The starting design is a nanobody modelled against 7,8-dihydroneopterin aldolase from Bacteroidales, with its CDR2 resting on an acidic helical surface and its CDR3 reaching a neighbouring strand.

Target sequence: MTTTIEINRLRLYAFHGVLPREREVGNEFEVTLHLECDMTEAMTCDRLDGTVSYADVIELVKAEMAVPSQLLEHVAWRIKSAVERDLPKVTGGYIKVAKLRPPVTAQLESAAVTLKWNNNG

Starting nanobody: EVQLVESGGGLVQAGGSLRLSCAASGFTFSDNWMGWYRQAPGKQRVVVASISSKGYTVYPDSVKGRFTISRDNAKNTVYLQMNSLKPEDTAVYYCAKLTLEDGVWYPHWGQGTQVTVSS

Computed backbone of the complex, before any changes:
């Protein structure tokens, strides 16, 4: 049995960017995660040991976002790698990293990278 | 009043090791995220390690595998073990208390300790 844990539009100020000025001044970001988990133990036994905590996911994202990378793809990859390392009950999902009001010559709300994966193949 | 006092800096040859310490007071240490930053001459202060209140650690690629942050909540102290030091690691190293308000990290800095790596 598989369930989805959702973290929607977690807002963080961070310093990811290719431009040196972005890494100096920073930008506002929104991080969205939909993580597929085997939660059978938590659902059947009402036990914290059998669950993936959304609080742990939020802490992981906060920590990874506090250390800058140049590429949003690399940020998303770092977050996925941390999820796989620390939350092994996660079997797949997606992570979206959006930079709000990016420093481009266009009127847009955000530019984002989405990383999707499924360990089933 | 938040106070952060760094120690353990000095002169070391390339390839060597140093361990920095930061004694903290004036806040509930165990509830707070802590970090180590460095500032090379003419450069901005940049993060080299962070540790959450629960012990989760993150490092930039430039120091990953060489630097280790740790904390001892009983002693209100955070440490930075620096191995395989390079001349590029020469900087003033600052301990920081990190708070997150409305999605923005606010550091409170210590006084800094100089680390000099000779070739």
């Amino acid at each position: 049995m598989t369930t989805t844990i959702e973290i929607n539009r977690l807002r963080l100020y961070a310093f990811h960017g290719v431009l040196p000025r972005e890494r100096e001044v920073g930008n506002e970001f929104e991080v969205t995660l939909h993580l597929e988990c085997d939660m059978t133990e938590a659902m059947t036994c009402d036990r914290l040991d059998g669950t993936v905590s959304y609080a742990d996911v939020i802490e992981l994202v906060k920590a990874e976002m506090a250390v800058p990378s140049q590429l949003l793809e690399h940020v998303a990859w770092r977050i996925k790698s941390a999820v796989e390392r620390d939350l092994p009950k996660v079997t797949g999902g997606y992570i979206k990293v959006a930079k709000l009001r990016p420093p481009v010559t266009a009127q847009l709300e955000s530019a984002a990278v989405t990383l999707k994966w499924n360990n089933n193949g | 009043e938040v106070q952060l006092v760094e120690s353990g800096g000095g002169l070391v040859q390339a390839g060597g090791s140093l361990r920095l310490s930061c004694a903290a007071s004036g806040f509930t240490f165990s509830d707070n995220w802590m970090g180590w930053y460095r500032q090379a001459p003419g450069k901005q202060r940049v993060v080299v390690a962070s540790i959450s209140s629960k012990g989760y650690t993150v490092y930039p690629d430039s120091v990953k595998g060489r630097f280790t942050i740790s904390r001892d909540n009983a002693k209100n102290t955070v440490y930075l073990q620096m191995n395989s030091l390079k001349p590029e690691d020469t900087a003033v190293y600052y301990c920081a208390k990190l708070t997150l308000e409305d999605g923005v990290w606010y550091p409170h800095w210590g006084q800094g300790t100089q680390v000099t790596v000779s070739s």

Numbering runs sequentially along each chain, with no antibody scheme. Binder W33, S52, K54, Y56 and V58 cover the target from D56 to V67, while binder G103 and V104 meet target Y13. The framework adds contacts with target E24, V67 and H74. All structures and binding effects here come from a computer model, and none is measured. Each round alters the baseline, the best design so far.

## Round 1: Y56R and V58D

Binder Y56 lies against target L60, A63 and E64 and hydrogen-bonds to E64 and R85; binder V58 touches target A63, E64 and V67. The predicted effect is strongly negative, and the starting design remains the baseline. No reliable pose emerges. Two charges probably suit this partly nonpolar patch poorly.

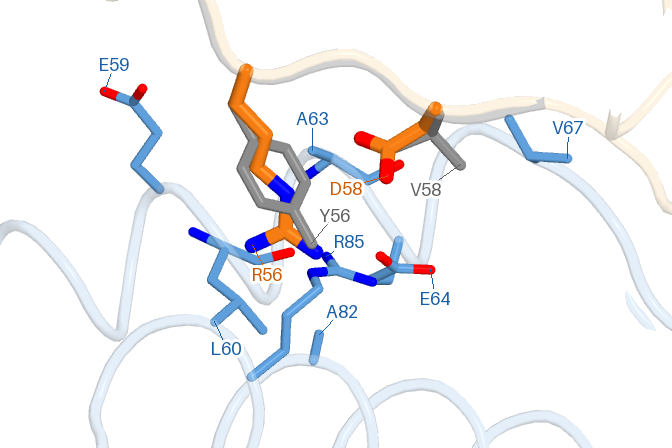
Y56R and V58D overlaid on the earlier pose near target A63, E64, V67 and R85, with old side chains gray, new ones orange and target residues blue. Each close-up shows one of several predicted models, with close polar atoms joined by dashes; the text counts only contacts that most of the models share.

## Round 2: L98D and D102G

Neither of these CDR3 residues has a steady target contact. Replacing them has a positive predicted effect, and both substitutions enter the baseline. Binder D98 forms a salt bridge with target K62, and G102 grazes target R11. Binder S50 gains a hydrogen bond to the backbone of target A63, and contacts around target E59 rearrange. The charge pair may help, as may glycine's freedom to turn the loop.

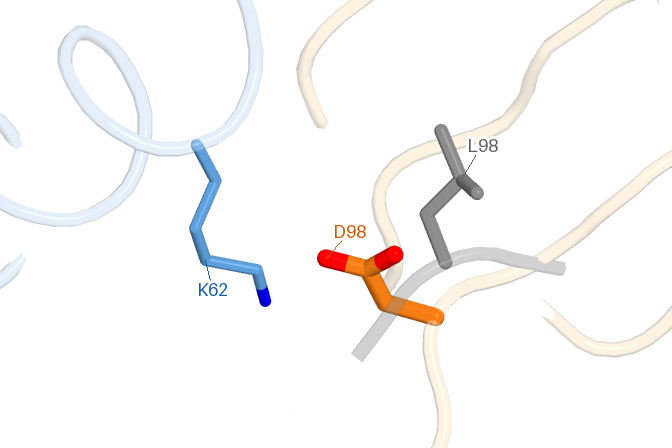
L98D beside target K62, with the old binder overlaid on the new pose.

## Round 3: S50L and Y106F

Binder S50 holds that backbone hydrogen bond to target A63, and Y106 in CDR3 rests on target Y13. The pair is discarded, with a strongly negative predicted effect. Leucine only brushes target A63 and A66, phenylalanine makes no steady contact, and the salt bridge to target K62 disappears. Leucine's inability to donate a side-chain hydrogen bond is one likely cost.

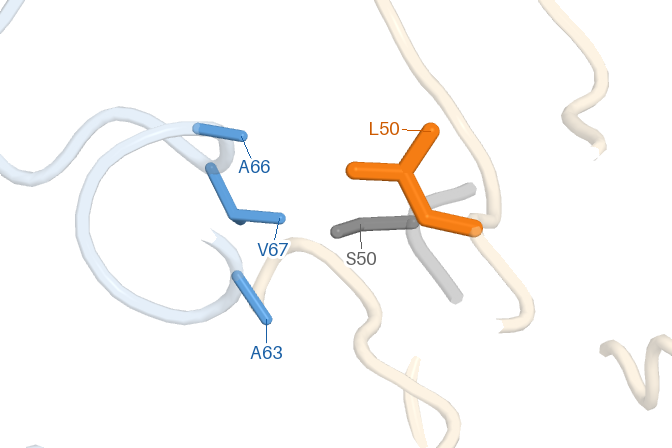
S50L beside target A63, A66 and V67.

## Round 4: D98I and G102D

Binder D98 pairs with target K62, while G102 sits at the edge of target R11. Here the predicted effect is sharply negative, so the baseline stands. The variant cannot be placed with confidence. It differs from the starting design only by isoleucine for leucine at 98, which suggests that the loop dislikes branching near the backbone there.

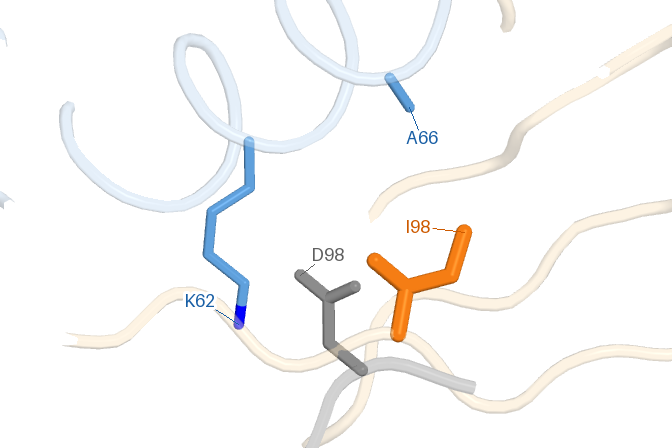
D98I overlaid on the earlier pose near target K62 and A66.

## Round 5: S50N and G102S

In CDR2, S50 bonds to the backbone of target A63; in CDR3, G102 skims target R11. A large negative predicted effect rules the pair out. Yet both interactions survive, and the lost packing on target A82 by binder Y56 and on target V67 by binder P60 seems modest. The contacts do not explain so large a drop.

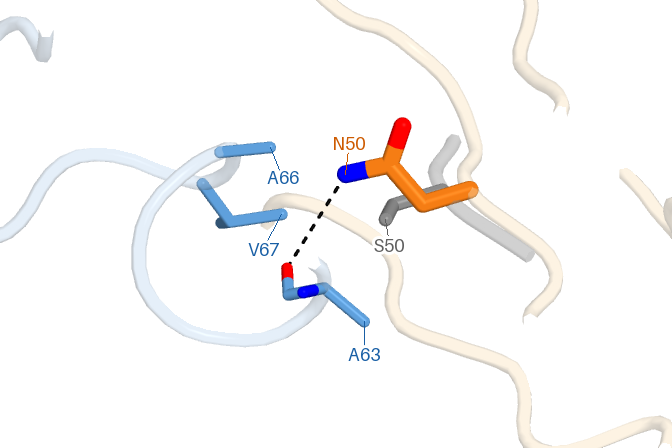
S50N beside target A63, A66 and V67.

## Round 6: S52V and S53E

Both CDR2 serines touch target E59, and S53 hydrogen-bonds to it through backbone and side chain. The predicted effect is negative, and neither substitution is kept. Valine maintains contact, but glutamate loses both bonds and hardly reaches target E59. Repulsion between the two acids is a plausible cause.

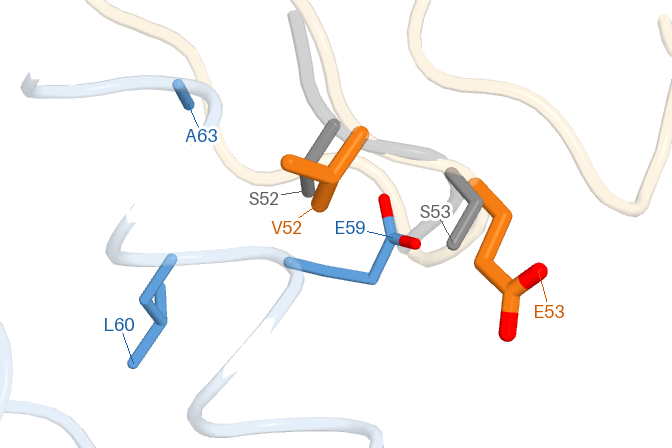
S52V and S53E beside target E59, L60 and A63.

## Round 7: V58T and Y106M

Binder V58 sits against target A63, E64 and V67, and Y106 against target Y13. This round comes out strongly negative in the prediction, leaving the baseline unchanged. Methionine keeps the Y13 contact. Threonine hydrogen-bonds to target E64, but binder Y56 loses its own bond there, and binder positions 33, 56 and 58 all leave target A63. The new hydroxyl may compete with the tyrosine and unsettle the packing.

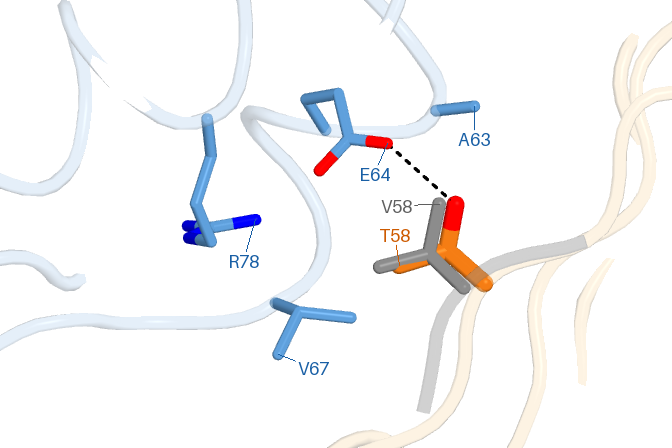
V58T among target A63, E64, V67 and R78.

## Round 8: D98E and V104Y

Binder D98 bridges to target K62, and V104 nestles among target R11, L12 and E28. Enlarging both has a strongly negative predicted effect, and the pair is dropped. Without a trustworthy pose, crowding between CDR3 and the target strands is only a guess.

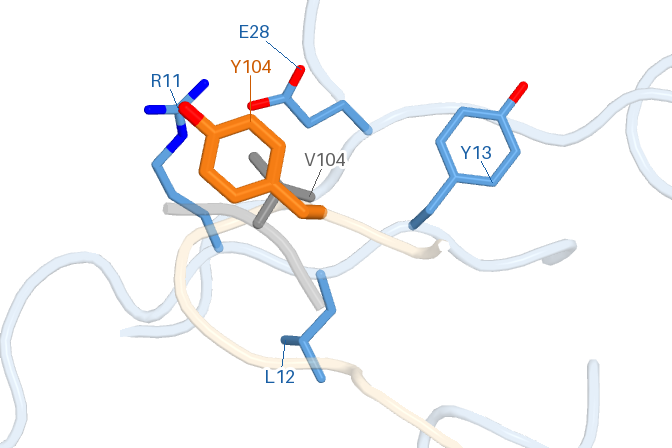
V104Y overlaid on the earlier pose near target R11, L12, Y13 and E28.

## Round 9: S53L and Y56R

Binder S53 hydrogen-bonds to target E59, while Y56 spans target L60, A63, E64, A82, R85 and D86. With a negative predicted effect, the baseline holds. Leucine touches target E59 without bonding, and arginine contacts only target D86, forming a salt bridge. That pairing apparently cannot repay the lost packing and hydrogen bonds.

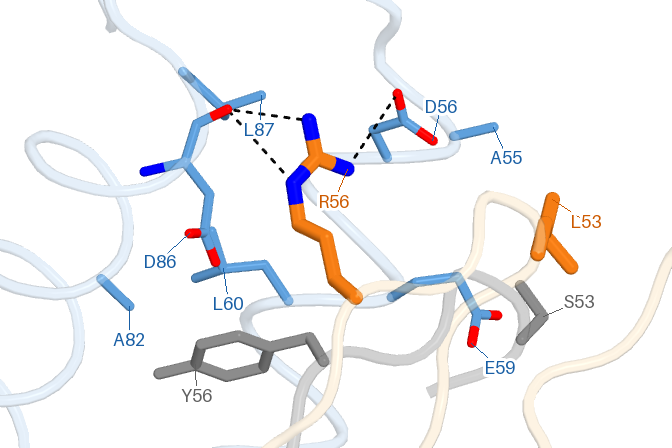
S53L and Y56R near target E59, L60, A82 and D86.

## Round 10: S52A and Y106R

Binder S52 leans on target E59, and Y106 on target Y13. The predicted effect is positive, and both substitutions carry forward. Each new residue keeps its predecessor's contact. Binder K54 gains packing on target D56, while S53 loses its side-chain bond to target E59. Alanine may fit a tight spot better, or arginine may suit the aromatic ring and acidic target; the contacts do not decide.

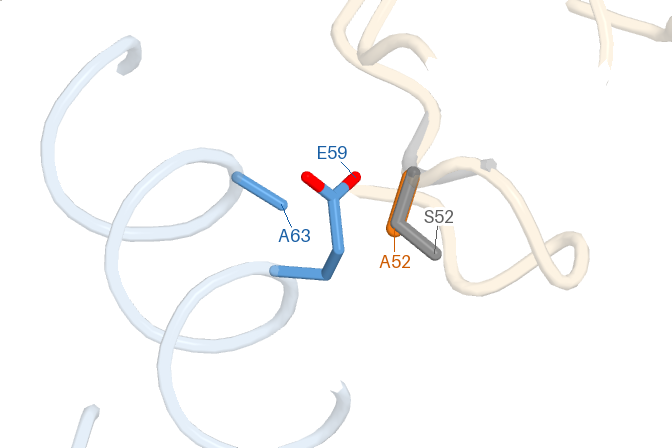
S52A beside target E59 and A63.

## Round 11: A52T and Y56R

Binder A52 touches target E59, and Y56 hydrogen-bonds to target E64 and R85. The prediction is negative for this pair, which is set aside. Threonine preserves the contact. Arginine forms salt bridges with target E64 and D86 but comes close to target R85, whose positive charge probably offsets them.

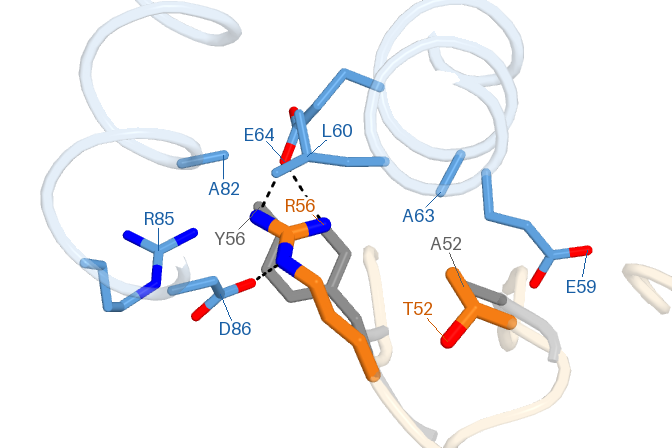
A52T and Y56R near target E59, E64, R85 and D86.

## Round 12: A52F and V104D

Binder A52 lies against target E59, and V104 against target R11, L12, Y13 and E28. Both stay in the baseline, because the predicted effect of replacing them is strongly negative. No dependable pose is found. Phenylalanine may be too bulky beside the helix, and aspartate may be repelled by target E28.

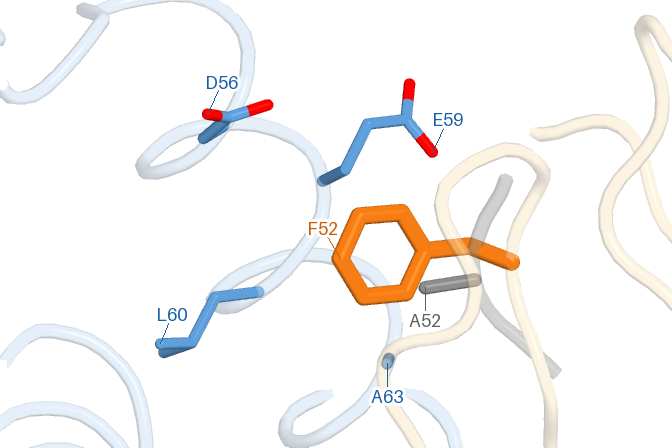
A52F near target D56, E59, L60 and A63.

## Round 13: S53H and D98G

Binder S53 touches target E59 and bonds to it through its backbone. Binder D98 pairs with target K62 but also sits near the like-charged E59. Together the substitutions have a positive predicted effect and join the baseline. Histidine rests on target D56 and E59 and hydrogen-bonds to D56, while glycine has no steady contact. The salt bridge is thus dispensable here, perhaps because histidine's reach and the removal of a repulsion compensate.

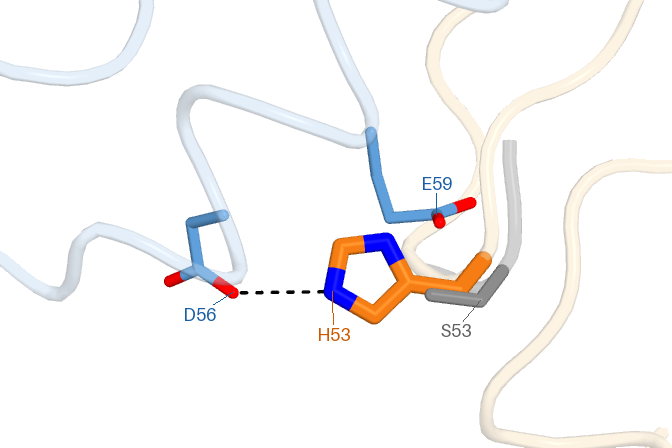
S53H beside target D56 and E59.

## Round 14: H53T and Y56R

Binder H53 engages target D56 and E59, and Y56 links target E64 and R85. The predicted effect is negative, so nothing carries forward. Threonine does not reach target D56, and arginine again pairs with target E64 and D86 while approaching R85. Both the lost hydrogen bonds and the repulsion may contribute.

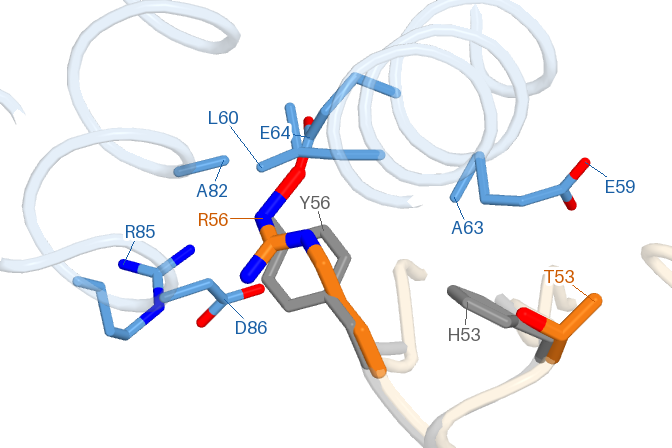
H53T and Y56R near target E59, E64, R85 and D86.

## Round 15: W33F and Y56F

W33 in CDR1 covers target A63 and A66, and its backbone bonds to target E59; binder Y56 bonds to target E64 and R85. Although both positions remain aromatic, the predicted effect is strongly negative and the baseline stays. All those hydrogen bonds vanish, and binder H53 leaves target D56. A ring alone seems insufficient, though the loss cannot be assigned to either position.

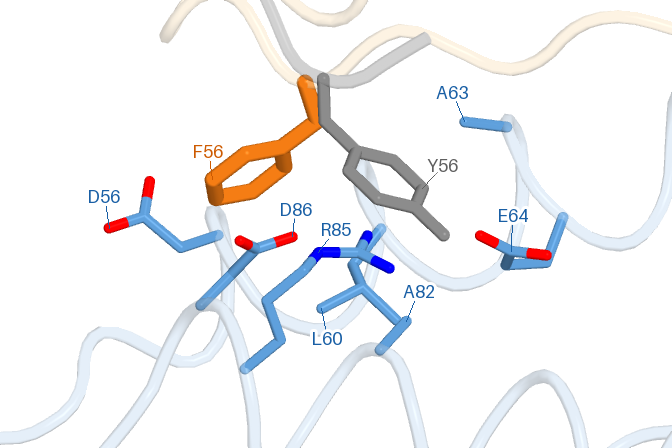
Y56F among target L60, E64, R85 and D86.

## Round 16: D31E and S50D

D31 in CDR1 lightly touches target E59, and binder S50 bonds to the backbone of target A63. The variant is rejected on a large negative predicted effect. Glutamate finds no steady partner, aspartate touches target A63 without bonding, and binder H53 loses target D56. A carboxylate is probably a poor stand-in for a hydrogen-bond donor.

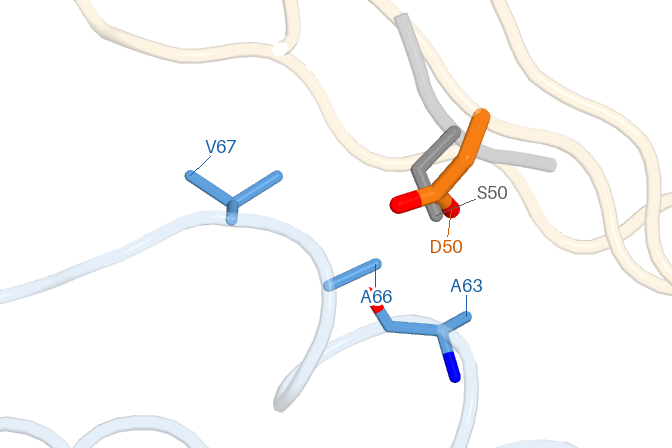
S50D beside target A63, A66 and V67.

## Round 17: D31H and Y56E

Binder D31 is marginal to target E59, whereas Y56 packs broadly on target L60, A63, E64, A82 and R85. The predicted effect is heavily negative, and the baseline is retained. Histidine makes no steady contact. Glutamate pairs with target R85 but lies near target E64 and D86. This mirrors arginine: in a site of mixed charge, either sign likely meets repulsion.

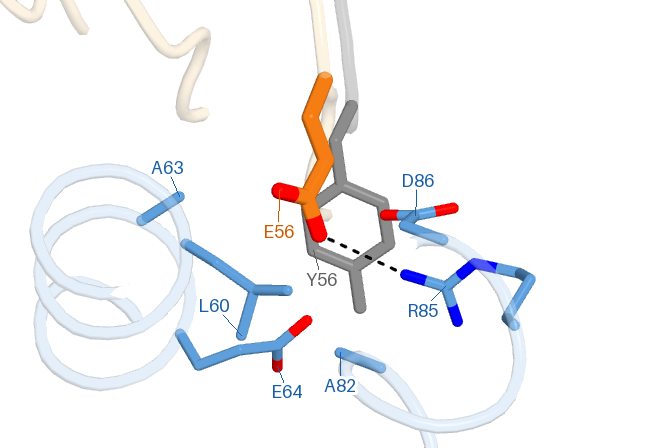
Y56E among target E64, A82, R85 and D86.

## Round 18: H53R and W105K

Binder H53 contacts target D56 and E59. W105 in CDR3 pairs backbone to backbone with target R11 and Y13, and lies against target L12 and K62. A strongly negative predicted effect excludes both substitutions, and the pose is uncertain. Lysine plausibly sacrifices aromatic packing while bringing a like charge toward target K62, though arginine may also fit poorly.

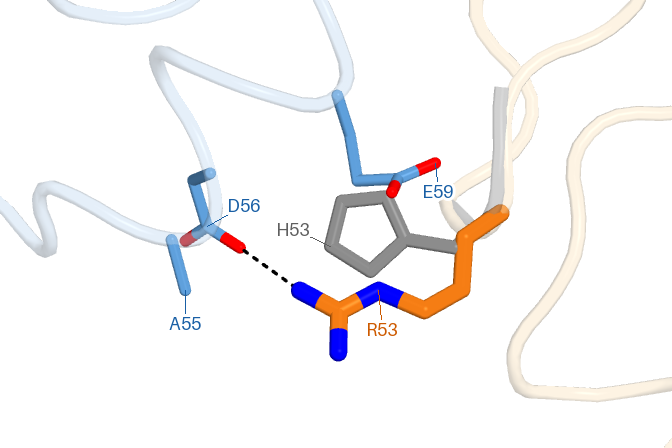
H53R near target A55, D56 and E59.

## The final design and what the target wants

The best design is the baseline from round 13, carrying S52A, S53H, L98G, D102G and Y106R. Relative to the start, the predicted effect is strongly positive, and the interface is modelled with confidence.

Final nanobody: EVQLVESGGGLVQAGGSLRLSCAASGFTFSDNWMGWYRQAPGKQRVVVASIAHKGYTVYPDSVKGRFTISRDNAKNTVYLQMNSLKPEDTAVYYCAKGTLEGGVWRPHWGQGTQVTVSS

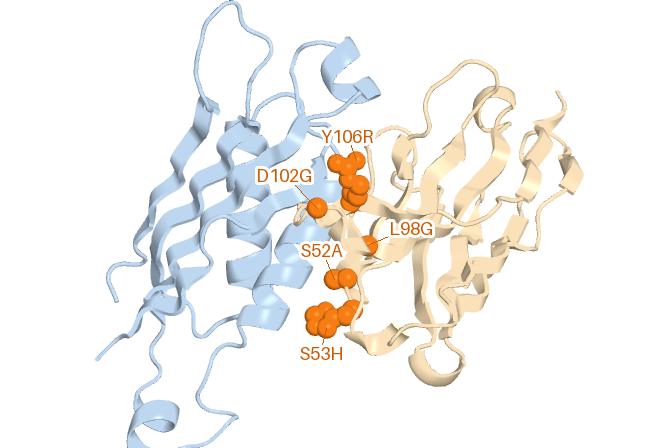
The whole final complex, with the target pale blue, the binder pale orange and side chains that differ from the start as orange spheres.

Because substitutions come in pairs, preferences at single positions are inferences. On the target helices, the predictions favor a neutral aromatic with a hydroxyl, binder Y56, which packs broadly and bonds to both target E64 and R85. Around target A63 they favor nonpolar packing from binder W33 and V58 and a small hydrogen-bond donor, S50. Facing target D56 and E59, they favor a small residue at binder 52 and histidine at 53, alongside the salt bridge from K54.

Along the target strand from R11 to Y13, the predictions favor compact, nonpolar V104 and aromatic W105 in the binder, accompanied by arginine at 106 and glycines at 98 and 102. They disfavor either charge at binder 56, larger side chains at 50 and 52, polar residues at 58, and bulk or an acid at 104. Across this surface, preserving close packing and existing hydrogen bonds generally fares better in the predictions than trading them for salt bridges.